# Fitting a minibinder to FapD, change by change

The surface this binder covers on FapD, a probable functional amyloid protease from Pseudomonas aeruginosa, is built from helices and neighboring loops. It mixes oily side chains, including two phenylalanines, with polar and charged ones.

Target sequence: ATLGFPALPGGGLVYKQVQSIRERRFADLVEQKTDFSCGAAALATILEKAYGAPLDEQAVIQGMLAHADPEIVRTQGFSMLDMKRYVESMGMRARGYRIEAAQLEQLKIPAIVLMEIRGYKHFVVLQRTQGEYVYVGDPALGHKRYALTEFAKGWNGIVFAVIGQGYDRGNPLLTPPEPLTARNRLDRFKPVRDAELMEFGFIQSDFF

Starting minibinder, 69 residues: NRASRSSRSYDTRFLALLLASLFEQYGISEDSPEARRLIRLFKEGAGGDRRAMREFERAFRRFVRELKQ

The two are predicted to dock like this:
């Protein structure tokens, strides 16, 4: 919770609204703490919410480092291979699958994808594809919805899936919340949200 | 691509996490001479000293090479 707004007569109401918006934005997601840790945060999200393993970002980083070259990690971050090796060291399975954009709706489990937007490569949780929309849990930006055509422009066709016993078929990653929209109200209780402005800001990657 | 905020080369918070994780994973005391040198070079480089950052990068590569032994 962050201030940054002038005090209002209902100051407690504004504070509660801001916390509710941020809680919805990152509901069920591990938020990344650094620019290069999005893969660790995305993987922690799946391990925690779909498999019940209470691992945070740092635990996943440490686990992946056991099987990764630290100099490559320093300069390039973690790869899907780093994720696979860690998941397998835990006794689970993980595989990358090449999938056409038209087939994404057939994917019925949460997965990790690498998206590229304006030259920035970023791991996100692919939560659901429905019709013309793709719903992702972005460790940096929270829940996002993309037109399928826009998603496909920045995606290499690979999904990374964790596969194992203990998968919770009712996990909350499969029912992402709708992201906030630009037609929101303009009264004083709603416009105090830096998080809402971030979603309708001019460059989404300004926060990376 | 210019003025992009998604730069990989200067994520100092990630570098701090990475360094701390490696020390813990390999049982390296932060008080050892090598760890203290790495930490010093990192802090100076994160503070804007570009020569210290390049020295950190070289020291880090040597450190990683020695872990493989």
């Amino acid at each position: 919770a962050t201030l940054g707004f002038p005090a209002l007569p209902g100051g407690g109401l504004v504070y509660k609204q801001v916390q509710s918006i941020r809680e919805r934005r990152f509901a069920d997601l591990v938020e990344q703490k650094t620019d290069f840790s999005c893969g660790a945060a995305a993987l922690a999200t799946i391990l925690e919410k779909a498999y019940g393993a209470p691992l945070d970002e740092q635990a996943v980083i440490q686990g992946m480092l056991a099987h990764a070259d630290p100099e490559i990690v320093r300069t390039q971050g973690f790869s899907m291979l780093d994720m696979k090796r860690y998941v397998e060291s835990m006794g689970m399975r993980a595989r990358g699958y090449r999938i056409e954009a038209a087939q994404l709706e057939q994917l019925k489990i949460p997965a990790i994808v690498l998206m590229e937007i304006r030259g920035y490569k970023h791991f996100v949780v692919l939560q659901r594809t429905q019709g013309e929309y793709v719903y992702v849990g972005d460790p940096a930006l929270g829940h996002k919805r993309y037109a399928l055509t826009e998603f496909a422009k920045g995606w290499n066709g690979i999904v990374f899936a964790v596969i194992g016993q203990g998968y919770d078929r009712g996990n909350p990653l499969l029912t992402p919340p709708e992201p906030l929209t630009a037609r929101n109200r303009l009264d004083r209780f709603k416009p105090v949200r830096d998080a809402e402005l971030m979603e309708f800001g001019f460059i989404q990657s300004d926060f990376f | 691509n210019r003025a992009s905020r998604s730069s990989r080369s200067y994520d100092t918070r990630f570098l701090a996490l990475l360094l701390a994780s490696l020390f813990e994973q390999y049982g390296i005391s932060e008080d050892s001479p090598e760890a203290r040198r790495l930490i010093r070079l990192f802090k100076e480089g994160a503070g804007g000293d570009r020569r210290a950052m390049r020295e950190f990068e070289r020291a880090f590569r040597r450190f990683v090479r020695e872990l493989k032994q």

All structures and binding outcomes here are computational estimates, and none has been measured. At each step, a script changes the best design so far, called the reference. Changes are always in the binder.

## Step 1

What does Leu18→Ile + Ser21→Ala + Gln25→Leu do in the first helix?

Prediction: Computed affinity increases, and this becomes the reference. Gln25 touched only target Ala66, whereas Leu25 also reaches Gln62 and Leu65. Ala21 rests against target Gln62, which serine only grazed, while Ile18 keeps target Leu65 but loses Val73 and Arg74. A more hydrophobic helix face plausibly helps, though no single change can take the credit.

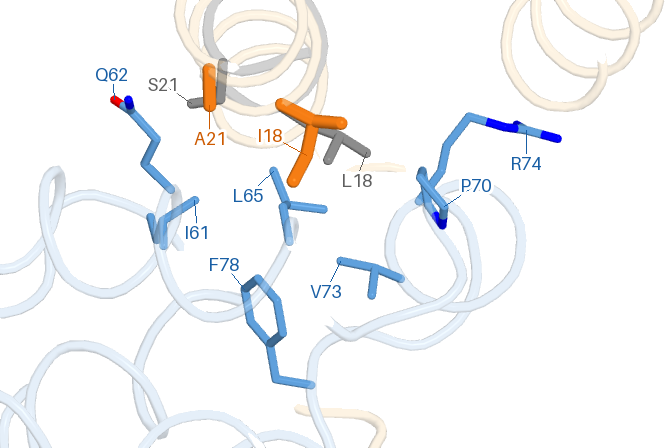
Leu18→Ile + Ser21→Ala near target Gln62 and Leu65, with old side chains gray, new ones orange and target residues blue. Throughout, dashed lines are the polar contacts of just the one model drawn; a bond that most other predictions lack is treated as absent in the text.

## Step 2

How does Arg2→Pro + Asp11→Leu fare?

Prediction: It falls far behind in silico and is dropped. In helix 1, Asp11 hydrogen-bonded to the backbone of target Asp35, which leucine's side chain cannot do. Pro2, in the opening loop, settles against target His122, Ala140 and Leu141. The binder shifts, and its Phe14 loses target Ser37 and Gly77.

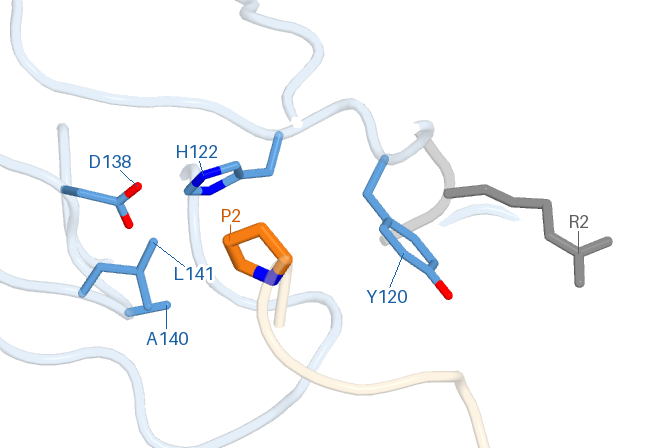
Arg2→Pro near target His122, Ala140 and Leu141, with the old binder overlaid on the new pose.

## Step 3

What comes of Leu17→Met + Glu24→Asn, both in helix 1?

Prediction: The design is predicted to bind more tightly and becomes the reference. Leu17 touched target Thr34; Met17 lies against target Glu57, Gln58 and Ile61, with a backbone hydrogen bond to Gln58. Asn24 keeps the contact with target Gln62 while shedding a charge. Methionine's flexible reach, the neutral amide or both may help.

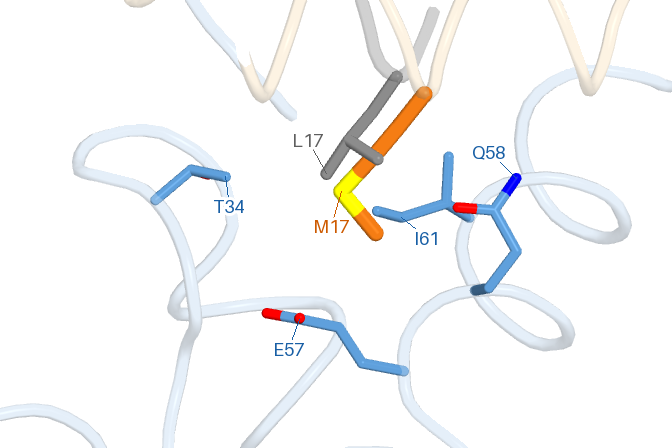
Leu17→Met among target Thr34, Glu57, Gln58 and Ile61.

## Step 4

Where does Asn1→Gln + Ser9→Ile + Phe14→Ile lead?

Prediction: To a large predicted loss, so the reference stays. Phe14, in helix 1, nestled among target Thr34, Phe36, Ser37, Val73, Gly77 and Phe78. Isoleucine keeps only Thr34 and Phe36, suggesting that it cannot fill the ring's space. The binder shifts, Gln1 finds hydrogen bonds to target Met80 and Asn156, and position 9 still has no lasting partner.

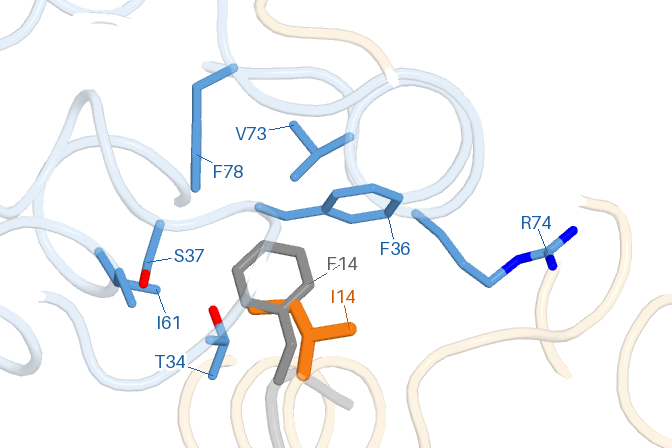
Phe14→Ile among target Thr34, Phe36, Val73 and Phe78.

## Step 5

What about Asn24→Glu + Leu25→Met + Phe42→Leu?

Prediction: Modelled affinity decreases, and the changes are discarded. Glu24 still touches target Gln62, but Met25 loses that contact. As the binder moves, its Met17 also leaves target Gln58. Position 42, in helix 2, makes no stable target contact either way, so any effect there is probably indirect.

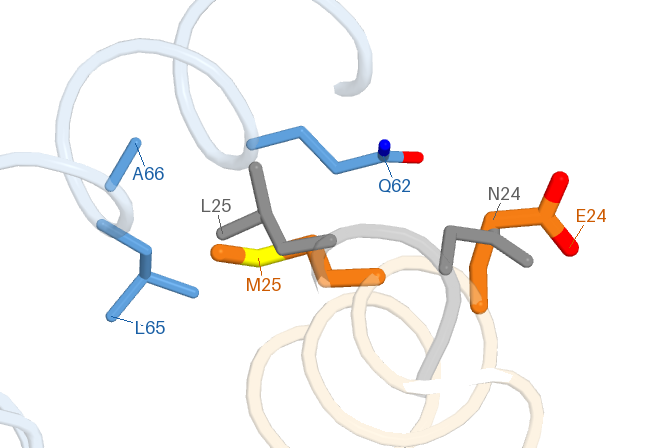
Asn24→Glu + Leu25→Met beside target Gln62, Leu65 and Ala66.

## Step 6

How does Ala20→Glu + Glu57→Asp compare?

Prediction: Computed affinity is about level, and the reference stands. Position 20 only brushes target Gln58 in either form. In helix 3, the shorter Asp57 preserves the salt bridge to target Arg74, suggesting that either acid serves. Binder Arg61 loses its bridge to target Glu71.

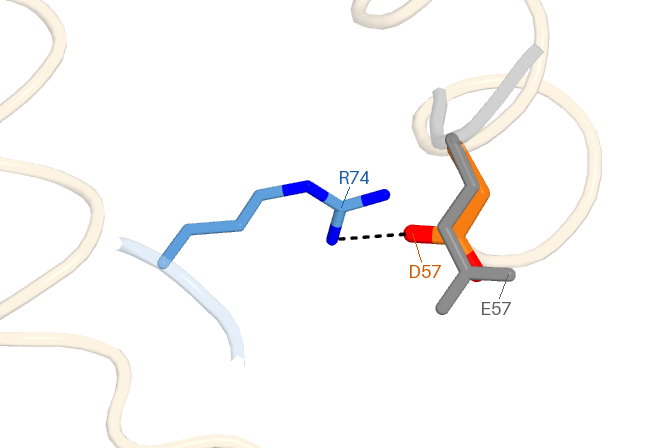
Binder Glu57→Asp beside target Arg74.

## Step 7

What happens with Asn1→Asp + Phe14→Ile + Leu25→Arg?

Prediction: It underperforms badly in silico and is set aside. No reliable pose emerges, so the new contacts are unknown. Likely liabilities are removing the aromatic ring again and placing a charge where leucine covered target Leu65 and Ala66.

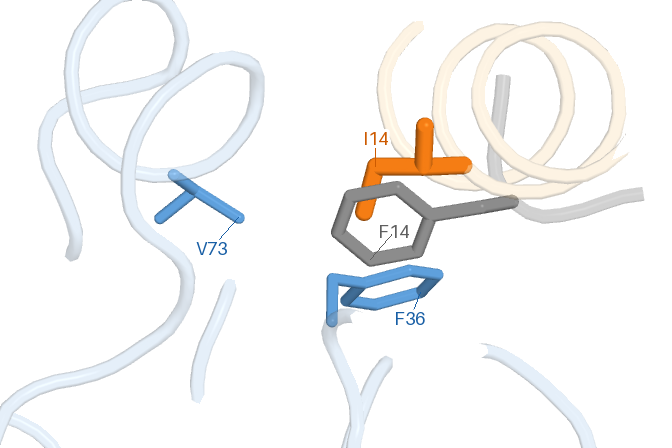
Phe14→Ile near target Phe36 and Val73, with the old binder overlaid on the new pose.

## Step 8

What is the effect of Arg5→Val + Arg13→Gln?

Prediction: Expected affinity hardly moves, and neither change is kept. Val5 gives the opening loop contacts with target Asp35 and Phe36. In helix 1, Gln13 retains target Thr34 and hydrogen-bonds to the backbone of Lys33. Losses elsewhere, including binder Asp11's bond to target Asp35, may offset these additions.

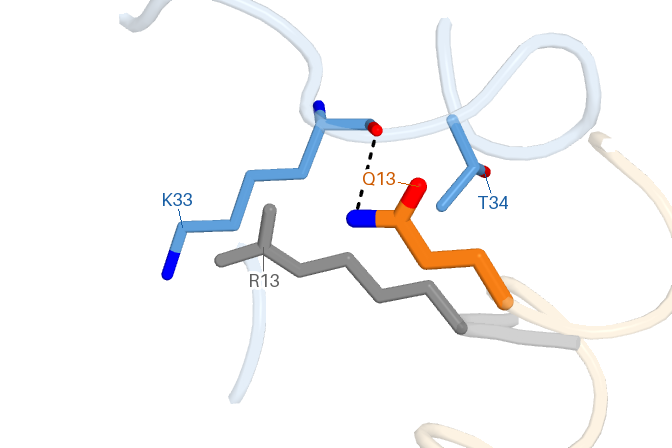
Arg13→Gln beside target Lys33 and Thr34.

## Step 9

How does Tyr10→Asp + Asp49→Ser + Arg61→Lys turn out?

Prediction: A slight predicted gain makes this the reference. In helix 1, Tyr10 hydrogen-bonded to target Arg74. Asp10 instead sits against target Thr34 and Asp35, taking over binder Asp11's bond to the Asp35 backbone despite the nearby like charge. Lys61 touches target Glu71 without arginine's salt bridge, but also without its proximity to positive Arg74. Loop position 49 has no steady partner. Which trade matters is unresolved.

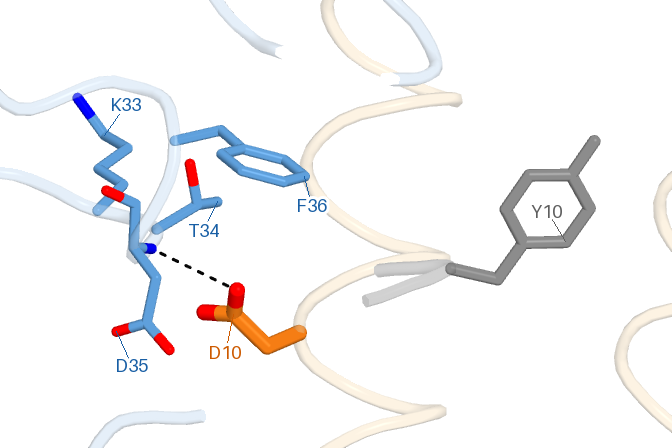
Tyr10→Asp near target Thr34 and Asp35, with the old binder overlaid on the new pose.

## Step 10

What does Arg2→Pro + Ser9→Leu + Glu57→Asp bring?

Prediction: Roughly a tie in silico, leaving the reference in place. Pro2 picks up target Tyr120, Leu9 finds no lasting contact, and Asp57 again pairs with target Arg74. Proline's tolerance here hints that it was not solely responsible in step 2.

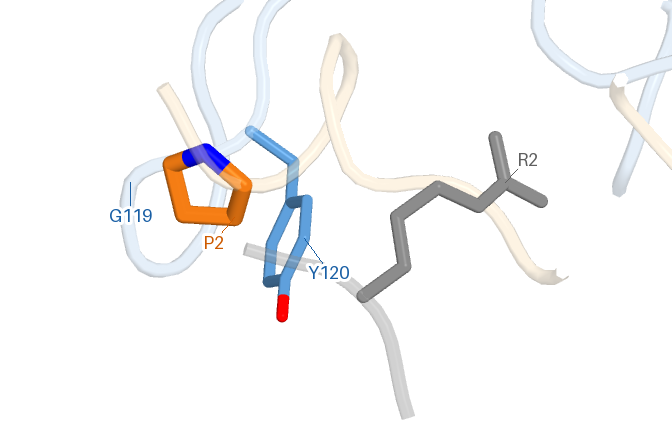
Arg2→Pro near target Gly119 and Tyr120, with the old binder overlaid on the new pose.

## Step 11

And Arg2→Pro + Arg5→Pro + Asp10→Gln?

Prediction: This design is predicted to bind more weakly and is not kept. Gln10 preserves the bond to the target's Asp35 backbone but loses Thr34, while the prolines hardly engage FapD. These small contact differences do not clearly explain the loss.

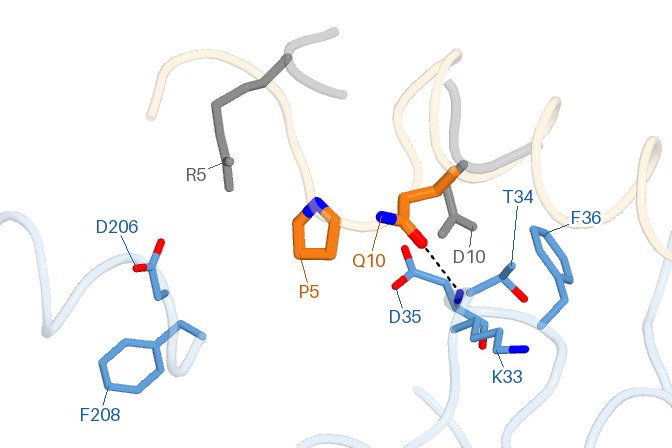
Arg5→Pro + Asp10→Gln near target Thr34, Asp35 and Phe208.

## Step 12

What if Asp10→Tyr + Asn24→Glu restores two starting residues?

Prediction: The pair comes out behind in the calculation, so the reference holds. Tyr10 gives up target Thr34 and Asp35 and only grazes Arg74. Glu24 touches target Gln62 but lacks the hydrogen bond Asn24 makes in the current reference. Either lost bond could contribute.

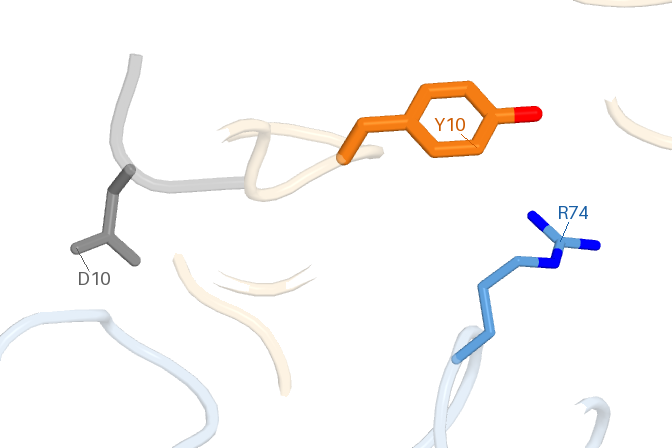
Asp10→Tyr near target Arg74, with the old binder overlaid on the new pose.

## Step 13

Where does Asn1→Leu + Asp10→Tyr + Ile18→Asp land?

Prediction: Modelled affinity decreases sharply, and the design is dropped. The binder cannot be placed with confidence. In the reference, Ile18 lies against target Leu65, Val73 and Arg74, and burying an acid in that largely oily patch is probably costly. Losing Asp10 may add to the penalty.

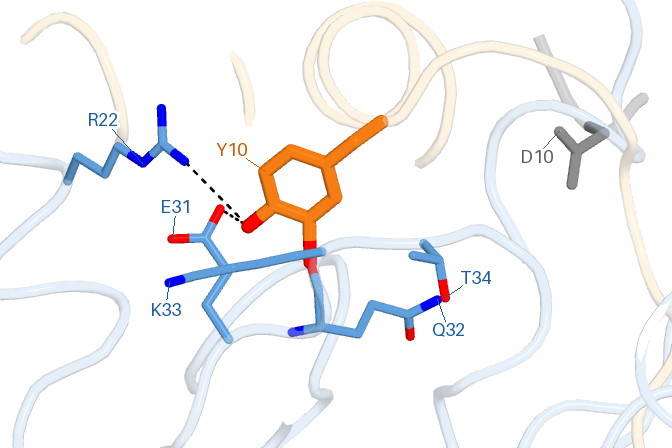
Asp10→Tyr near target Lys33 and Thr34, with the old binder overlaid on the new pose.

## Step 14

What follows from Asp10→Asn + Asp11→Ile + Lys61→Asn?

Prediction: A predicted loss, and the reference remains. Asn10 keeps aspartate's contacts, Ile11 finds target Phe208, and Asn61 adds a hydrogen bond to target Arg74. However, the binder shifts: Ile18 trades target Val73 and Arg74 for Phe78, and Phe14 loses target Ser37. Disturbed central packing may outweigh the additions.

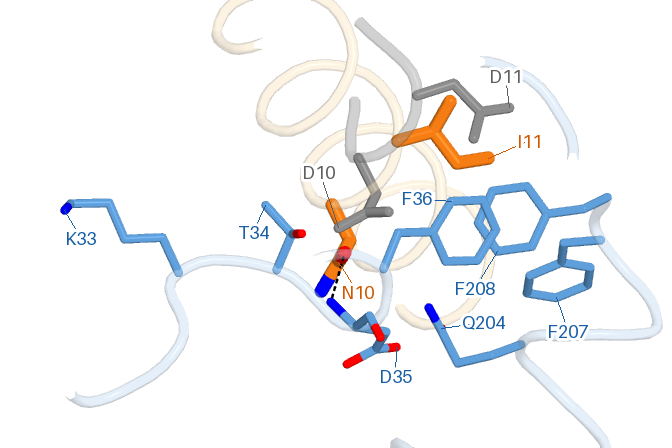
Asp10→Asn + Asp11→Ile near target Thr34, Asp35 and Phe208.

## What FapD wants from a binder

The best design comes from step 9 and carries the changes of steps 1, 3 and 9. It far outperforms the start in silico, with a moderately confident predicted interface.

Final sequence: NRASRSSRSDDTRFLAMILAALFNLYGISEDSPEARRLIRLFKEGAGGSRRAMREFERAFKRFVRELKQ

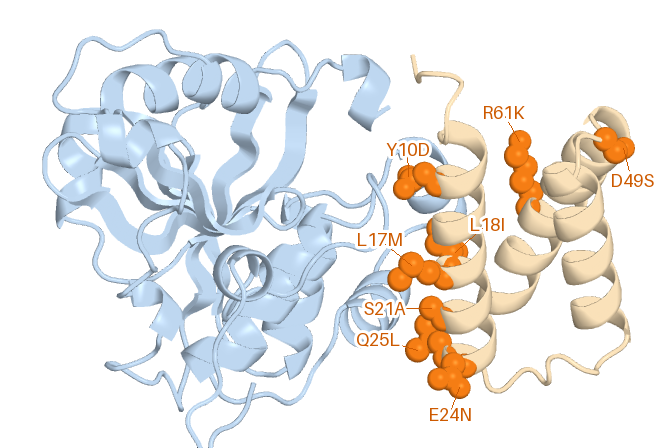
The final complex, with the target pale blue, the binder pale orange and side chains that differ from the start as orange spheres.

Because changes always came in groups, individual preferences are inferences. The predictions favor a hydrophobic face on helix 1: aromatic Phe14 against target Phe36, Val73 and Phe78, flexible Met17 reaching target Ile61, and Ile18, small Ala21, Leu22 and Leu25 around target Gln62, Leu65 and Ala66.

Around that face, they favor short polar residues, with Asp10 bonding to the target's Asp35 backbone and Asn24 to its Gln62. On helix 3, either acid at position 57 pairs with target Arg74, while Phe60 and Val64, never varied, cover target Pro70.

The predictions disfavor combinations that swap Phe14's ring for isoleucine, put charge at 18 or 25, make 11 hydrophobic, replace Asp10 or return glutamate to 24. Extra contacts from the binder's opening loop bring no evident predicted gain.